# Side-chain chemistry at an antibody interface with a GIY-YIG domain-containing protein

An acidic helix interrupted by an arginine poses a mixed problem: a binder must accommodate both charges while covering the nonpolar side chains among them. Such a helix, with a neighboring strand and nearby segments, formed the site addressed here by an antibody Fv on a GIY-YIG domain-containing protein from Firmicutes bacterium HGW-Firmicutes-9. All structures and binding effects were computational predictions, with no experimental measurements.

Target sequence: MKPQNKKDLITAYKQRAQIGGIYAVTNTQTGKSLVLASADIGGIRKRYEFSVLTGGCFHPKLQQDANQFGSGAFSFAVLEEMEKKATQTDREFMDDLEVLLSLWLEKYDPATLY

Starting Fv: VH: QVQLQESGAEVMKPGASVKISCKATGYVSPESYTEWVKQRPGHGLEWIGEIDLPDGETYYNEKFKGKATFTADTSSNTAYMQLSSLTSEDSAVYYCARRDFLGDYWGQGTTLTVSS VL: DIELTQSPATLSVTPGDSVSLSCRASQSVKNKLHWYQQKSHESPRLLIKYANILQSGIPSRFSGSGSGTDFTLSINSVETEDFGMYFCQQHLGDSSTFGGGTKLEIK

Predicted starting complex, target first:
Amino acid sequence: MKPQNKKDLITAYKQRAQIGGIYAVTNTQTGKSLVLASADIGGIRKRYEFSVLTGGCFHPKLQQDANQFGSGAFSFAVLEEMEKKATQTDREFMDDLEVLLSLWLEKYDPATLY
Amino acid sequence: QVQLQESGAEVMKPGASVKISCKATGYVSPESYTEWVKQRPGHGLEWIGEIDLPDGETYYNEKFKGKATFTADTSSNTAYMQLSSLTSEDSAVYYCARRDFLGDYWGQGTTLTVSS
Amino acid sequence: DIELTQSPATLSVTPGDSVSLSCRASQSVKNKLHWYQQKSHESPRLLIKYANILQSGIPSRFSGSGSGTDFTLSINSVETEDFGMYFCQQHLGDSSTFGGGTKLEIK
Repeated sequence: MKPQNKKDLITAYKQRAQIGGIYAVTNTQTGKSLVLASADIGGIRKRYEFSVLTGGCFHPKLQQDANQFGSGAFSFAVLEEMEKKATQTDREFMDDLEVLLSLWLEKYDPATLY
Repeated sequence: QVQLQESGAEVMKPGASVKISCKATGYVSPESYTEWVKQRPGHGLEWIGEIDLPDGETYYNEKFKGKATFTADTSSNTAYMQLSSLTSEDSAVYYCARRDFLGDYWGQGTTLTVSS
Repeated sequence: DIELTQSPATLSVTPGDSVSLSCRASQSVKNKLHWYQQKSHESPRLLIKYANILQSGIPSRFSGSGSGTDFTLSINSVETEDFGMYFCQQHLGDSSTFGGGTKLEIK
């Protein structure tokens, strides 16, 4: 069996439990929230933590408030997790996450969203 | 905001190949996909295929297998579509579209003219 | 491939009219049906995703309904900026198709 050891390793990596979800980054001073989905909730949490550690801005939509209130004014919360099924394509998983995100957004007053 | 800038218009001879670029500027989500769409007058919109990120998986409309090839350069936030063995039927406007959880973004279109 | 049939091909209306555009799929696409607007010399713009979810920044006079094979885009009180082409797109699984389009034009 040809170079399938590397292909098999890549396939197994892609098929490992992939946990996506819906998260919120909230300005604790104003109560405004950025609510988004991610196909890798652990990865996005680490990206958020890195932005706080370095004094950077996690997301451009937060830039103005990060300038005004400081990068430490935000909090991060996972609202809901979703595991990718082994039978799903990446597109199908993204589709499910996008629908889940729309349901979460309906729970918010639009005036309180970034 | 994400903006997509496609490469400029191309005039090509039959049998040649062309590579159209689609550069994303602004915030680029790590979870996205880029679709490629063909539009000829009188034929509407045709889906050529897509390249999914982050893993780079490609999916092609059967009509365009062997015709179109997708690649991406994540360091420059640029997706590419190469069209090979050009014929007059390939004359069209070609769009790239990028979709992520923030939105749906379209390039301005690339006009390809194939003439002898 | 899944065919999408849009009707009518052309719809002539006066601003203020309410209209419905139809998209029918040759087989079930579940809720994986999206609606786009394309104005003359412009790129398409997403209006409705997953049959009935209004895209951020799109006016609330646009709405979508349907599932499976029969889908409708509704525009409540057409405005002058709404004239143009409307396309449906299905993306069930790893492939996609577009409908032939409906031209919305001023009467």

Binder residues are marked HC (heavy chain) or LC (light chain), and unmarked residues belong to the target. Numbering is sequential along each chain. A script chose the substitutions, and each variant was built on and compared with the reference, the best design up to that point.

## CDR-H2, CDR-H3 and the adjoining light chain

With HC D55N, LC L54R and LC H91T, the predicted hold on the target loosened. HC N55 removed a like charge near D90, but LC T91 lost the histidine's hydrogen bond and packing with R91. LC position 54 made no stable contact in either form. The loss at R91 may have outweighed the charge relief.

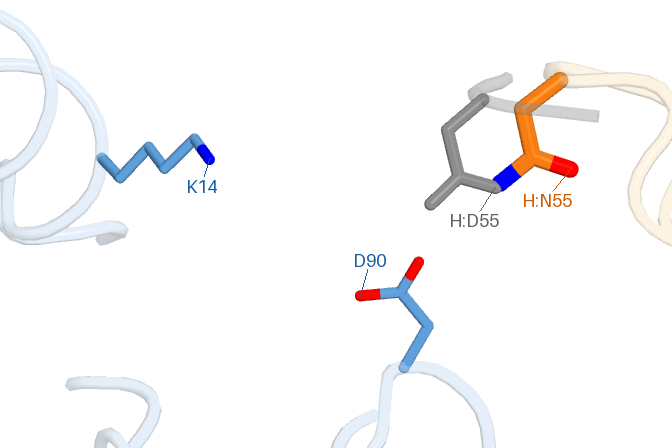
HC D55N near target K14 and D90, with the old side chain gray, the new one orange and target residues blue. The close-ups each come from a single predicted structure, whose polar contacts are dashed; the discussion ignores those that don't recur across predictions.

HC F101W with LC K49H was likely a large setback. The tryptophan retained the phenylalanine's packing against A37, S38, M94, L97 and E98, reached L101 and hydrogen-bonded to the A37 backbone. However, E98 lost its salt bridge to LC K49 and its hydrogen bond to LC Y50. The larger ring, the lost charge or both may have disturbed this region.

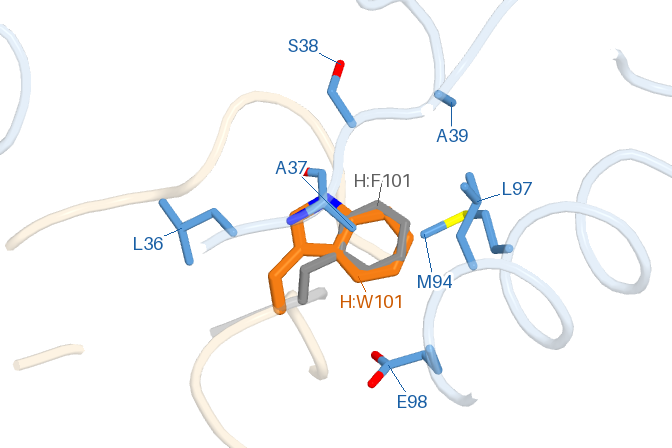
HC F101W among target A37, S38, M94, L97 and E98.

Checked in silico, HC D55N with LC D94N looked like an upgrade and became the reference. HC N55 replaced repulsion from D90 with a hydrogen bond, and LC N94 came to rest against T89. Neutral amides plausibly suited this acidic surface better than carboxylates. The earlier setback involving HC D55N therefore probably arose from its companions.

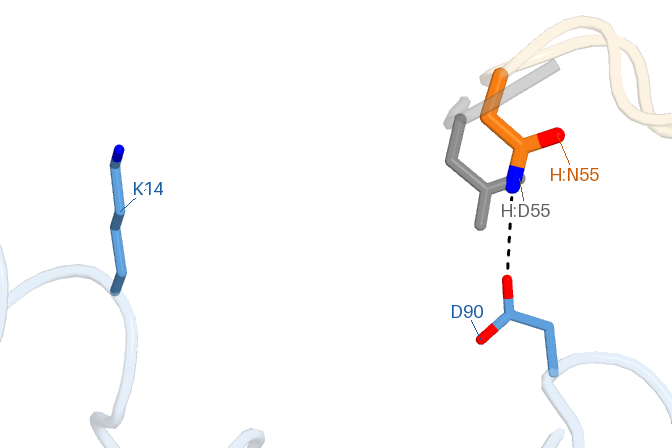
HC D55N beside target D90 and K14.

## CDR-H1 and the interface rim

With HC E31D, HC Y33D and LC N31D, the modelled hold loosened greatly. The shorter HC D31 kept a hydrogen bond to the A39 backbone and met M94, but lost S38. HC D33 gave up the tyrosine's packing against R91 and M94, while LC position 31 remained marginal. Lost reach, lost packing and added negative charge could all have contributed.

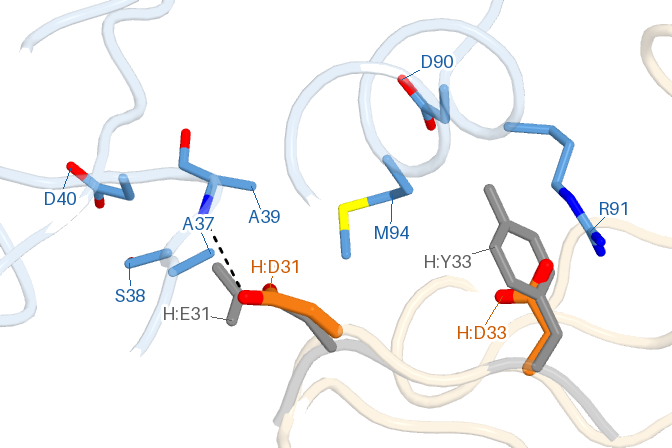
HC E31D and HC Y33D with target S38, A39, R91 and M94.

HC N55Y with LC I53M was likely a setback. The tyrosine lay against Y13 and K14 instead of hydrogen-bonding to D90, whereas the methionine covered V99 and S102 as the isoleucine had. The lost D90 bond was a plausible cause, although HC E31 also lost packing with S38.

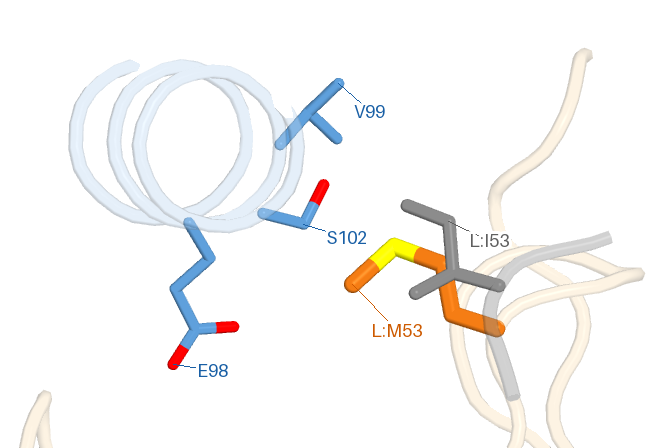
LC I53M near target E98, V99 and S102.

In silico, HC P30N, HC L102M and LC K49L looked like a wash and were not retained. HC M102 kept L36 and reached K61, LC L49 forfeited the E98 salt bridge, and HC N30 lost only a glancing contact with R47. That salt bridge was apparently dispensable or compensated here.

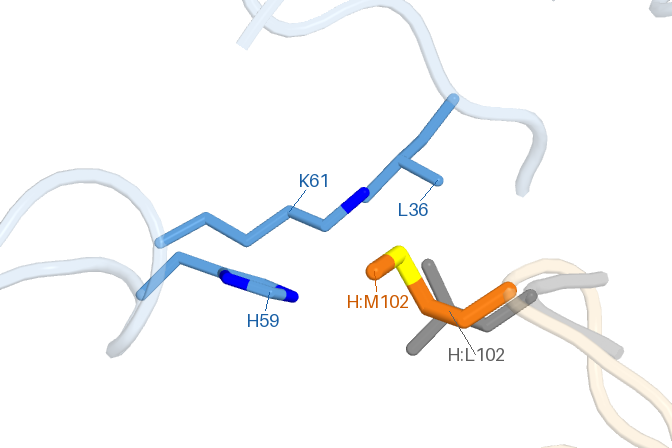
HC L102M near target L36, H59 and K61.

With LC H91T and LC N94G, the computed hold weakened sharply. The hydrogen bond and packing with R91 were again lost, and the glycine no longer rested against T89. LC I53 also lost its packing with V99, suggesting a wider shift of the light chain.

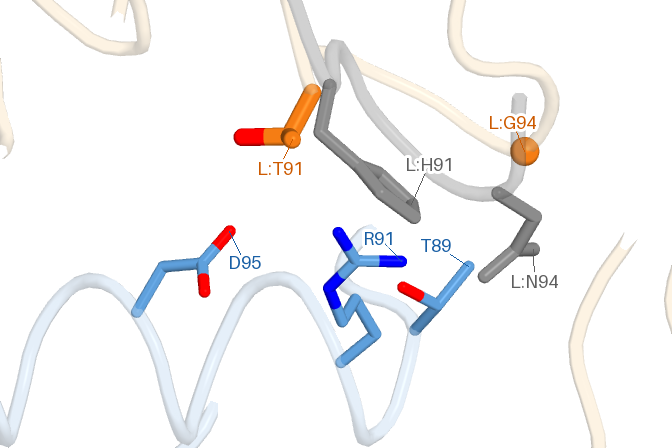
LC H91T and LC N94G with target T89, R91 and D95.

## CDR-H3 and the target's basic residues

HC L102E, LC N31Y and LC H91S were likely an improvement and were carried forward. HC E102 retained packing with L36 and added packing and a hydrogen bond with H59, in a patch where K61 should favor an acid. LC Y31 hydrogen-bonded to D96 and covered V99, and LC K32 gained a salt bridge to D95. These gains apparently outweighed the loss of the LC H91 interactions with R91 and of LC N94 packing with T89, so the histidine was not essential.

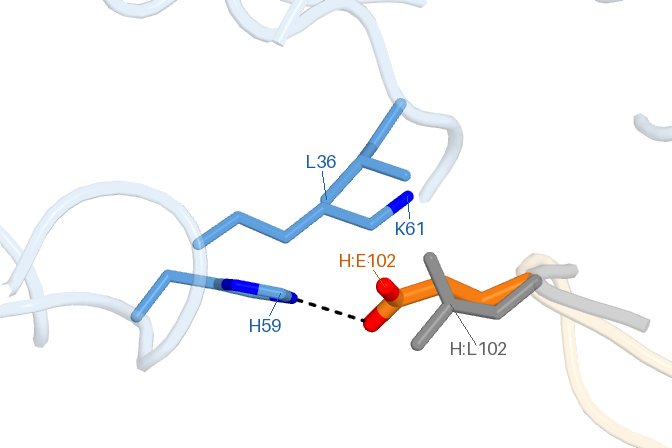
HC L102E near target L36, H59 and K61.

Evaluated computationally, HC E50R, HC E102R and LC S91M looked like a severe downgrade. HC R50 turned a salt bridge with R91 into a like-charge encounter, and HC R102 left L36 and H59 while bringing positive charge near K61. LC M91 did pack against R91, but repulsion probably dominated.

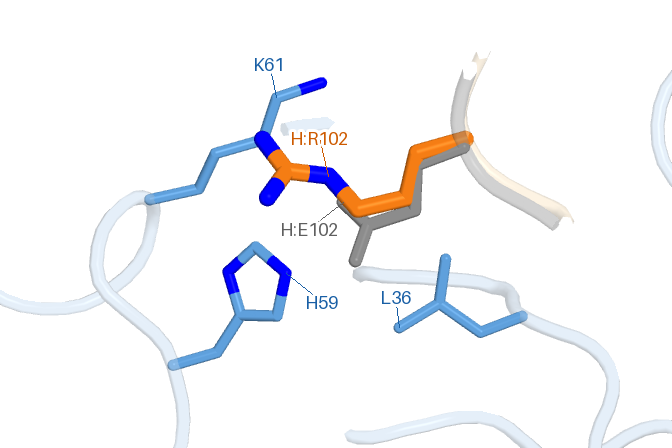
HC E102R near target L36, H59 and K61.

With HC Y27D, HC E50D and HC F101L, the predicted hold loosened. HC D27 kept P60 but lost the tyrosine's hydrogen bond to R47 and its packing with H59. HC E31 also lost hydrogen bonds to S38 and the D40 backbone. HC D50 and HC L101 preserved the R91 salt bridge and the packing partners, respectively, which pointed toward CDR-H1 without excluding a cost from their smaller size.

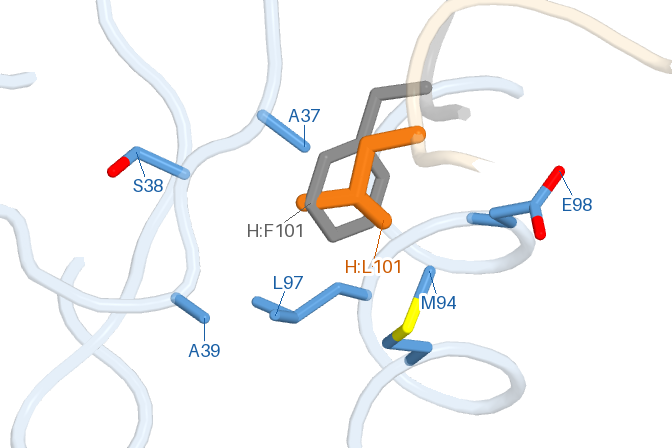
HC F101L among target A37, S38, M94, L97 and E98.

## The face of the acidic helix

HC R99A, LC Y50N and LC G93L were likely a wash, leaving the reference unchanged. LC N50 kept V99 but lost hydrogen bonds and packing with D95 and E98, while LC K49 gained packing with E98. The other substituted positions had little contact before or after. The contacts did not readily explain this tolerance.

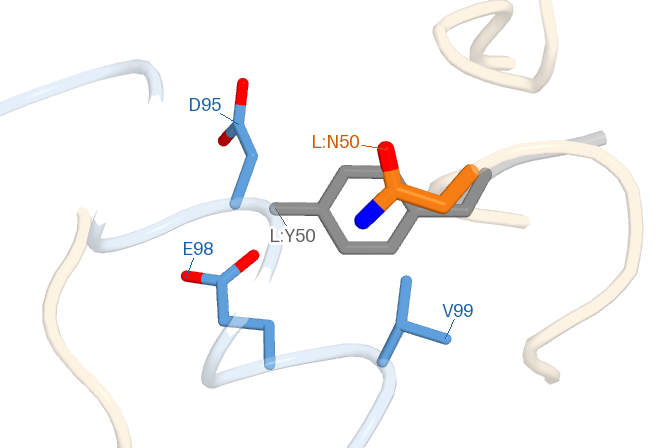
LC Y50N near target D95, E98 and V99.

Checked in silico, HC Y33T, HC D52S and HC E57Q looked neutral and were not kept. HC T33 lost the ring's packing against R91 and M94, and HC S52 made no stable contact. HC Q57 removed a like charge near D90, while HC R99 gained packing with M94 and salt bridges to D95 and E98. Gains and losses may have cancelled.

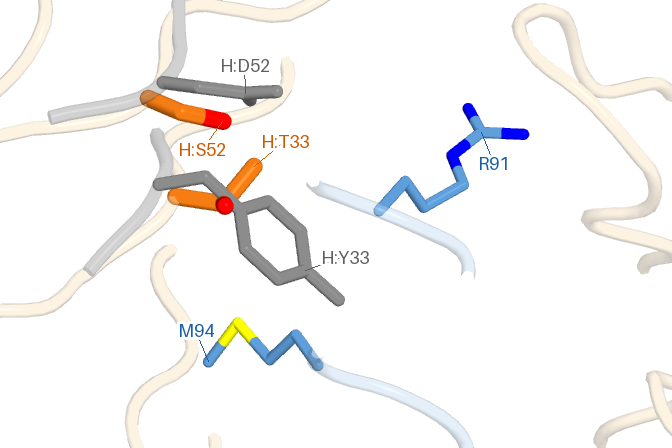
HC Y33T and HC D52S with target R91 and M94.

With HC Y33F, HC L53M and HC P54L, the modelled hold tightened, and this variant became the reference. HC F33 packed against D90 as well as R91 and M94, and HC R99 again engaged M94, D95 and E98. Combining those arginine contacts with a retained ring may have distinguished this variant from the preceding one. HC M53 and HC L54 made no stable target contact, though they could have reshaped their loop.

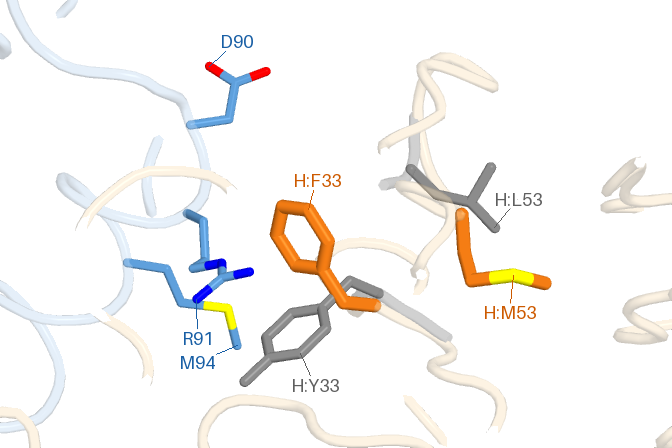
HC Y33F and HC L53M with target D90, R91 and M94.

LC G93N with LC S95R was likely a wash and was set aside. R91 lost its backbone hydrogen bonds with CDR-L3 and lay near the like charge of HC R99, but gained a salt bridge to HC E35. LC N94 also hydrogen-bonded to T89. One polar arrangement seemed to replace another of similar value.

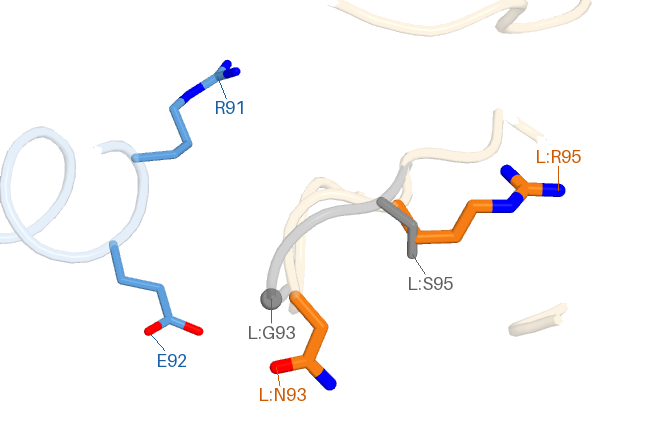
LC G93N and LC S95R with target R91 and E92.

In silico, HC D52K, HC N55K and LC Y50S looked like a downgrade. HC K52 formed a salt bridge with D90, but HC K55 lost the hydrogen bond to it. LC S50 surrendered the tyrosine's hydrogen bonds and packing, and R91 lost some backbone bonds with CDR-L3 while pairing with HC E35. Because an earlier variant had tolerated removal of LC Y50, the decline may have reflected the combined losses.

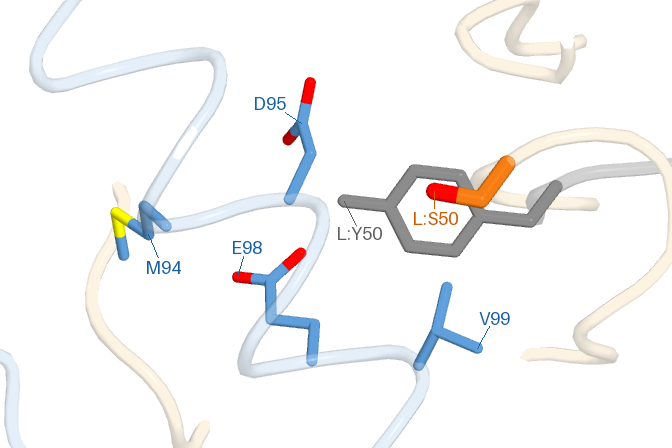
LC Y50S near target M94, D95, E98 and V99.

## The interface as a whole

The best design carried HC Y33F, HC L53M, HC P54L, HC D55N, HC L102E, LC N31Y, LC H91S and LC D94N. It was predicted to bind far better than the starting Fv, with a confidently modelled interface.

Final Fv: VH: QVQLQESGAEVMKPGASVKISCKATGYVSPESFTEWVKQRPGHGLEWIGEIDMLNGETYYNEKFKGKATFTADTSSNTAYMQLSSLTSEDSAVYYCARRDFEGDYWGQGTTLTVSS VL: DIELTQSPATLSVTPGDSVSLSCRASQSVKYKLHWYQQKSHESPRLLIKYANILQSGIPSRFSGSGSGTDFTLSINSVETEDFGMYFCQQSLGNSSTFGGGTKLEIK

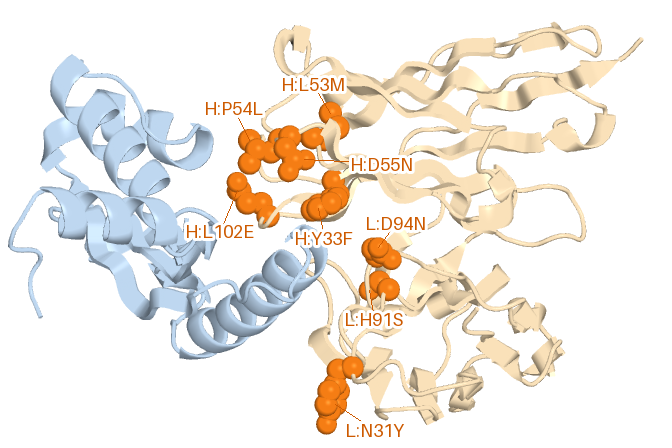
The final complex, with the target pale blue, the binder pale orange and side chains that differ from the start shown as orange spheres.

The predictions favored an aromatic center, with HC F33 and HC F101 sharing M94, surrounded by polar groups matched to local charge. These included an acid at HC 50 for R91, a neutral hydrogen-bond donor at HC 55 for D90, and a glutamate at HC 102 that ultimately engaged L36, H59 and K61. HC Y27 reached R47, H59 and P60, while HC E31 bonded to S38 and A39. The CDR-L3 backbone also held R91. HC R99, LC K32, LC K49 and LC Y50 complemented the acidic D95 and E98 patch, although several proved replaceable in particular combinations.

The predictions disfavored variants that placed arginines against R91 and K61, introduced aspartates into CDR-H1, resized HC F101, replaced HC N55 or put threonine at LC 91. Because substitutions were always made together, these preferences remained inferences about individual positions. Overall, the favored designs kept their aromatic packing and matched each patch's charge separately.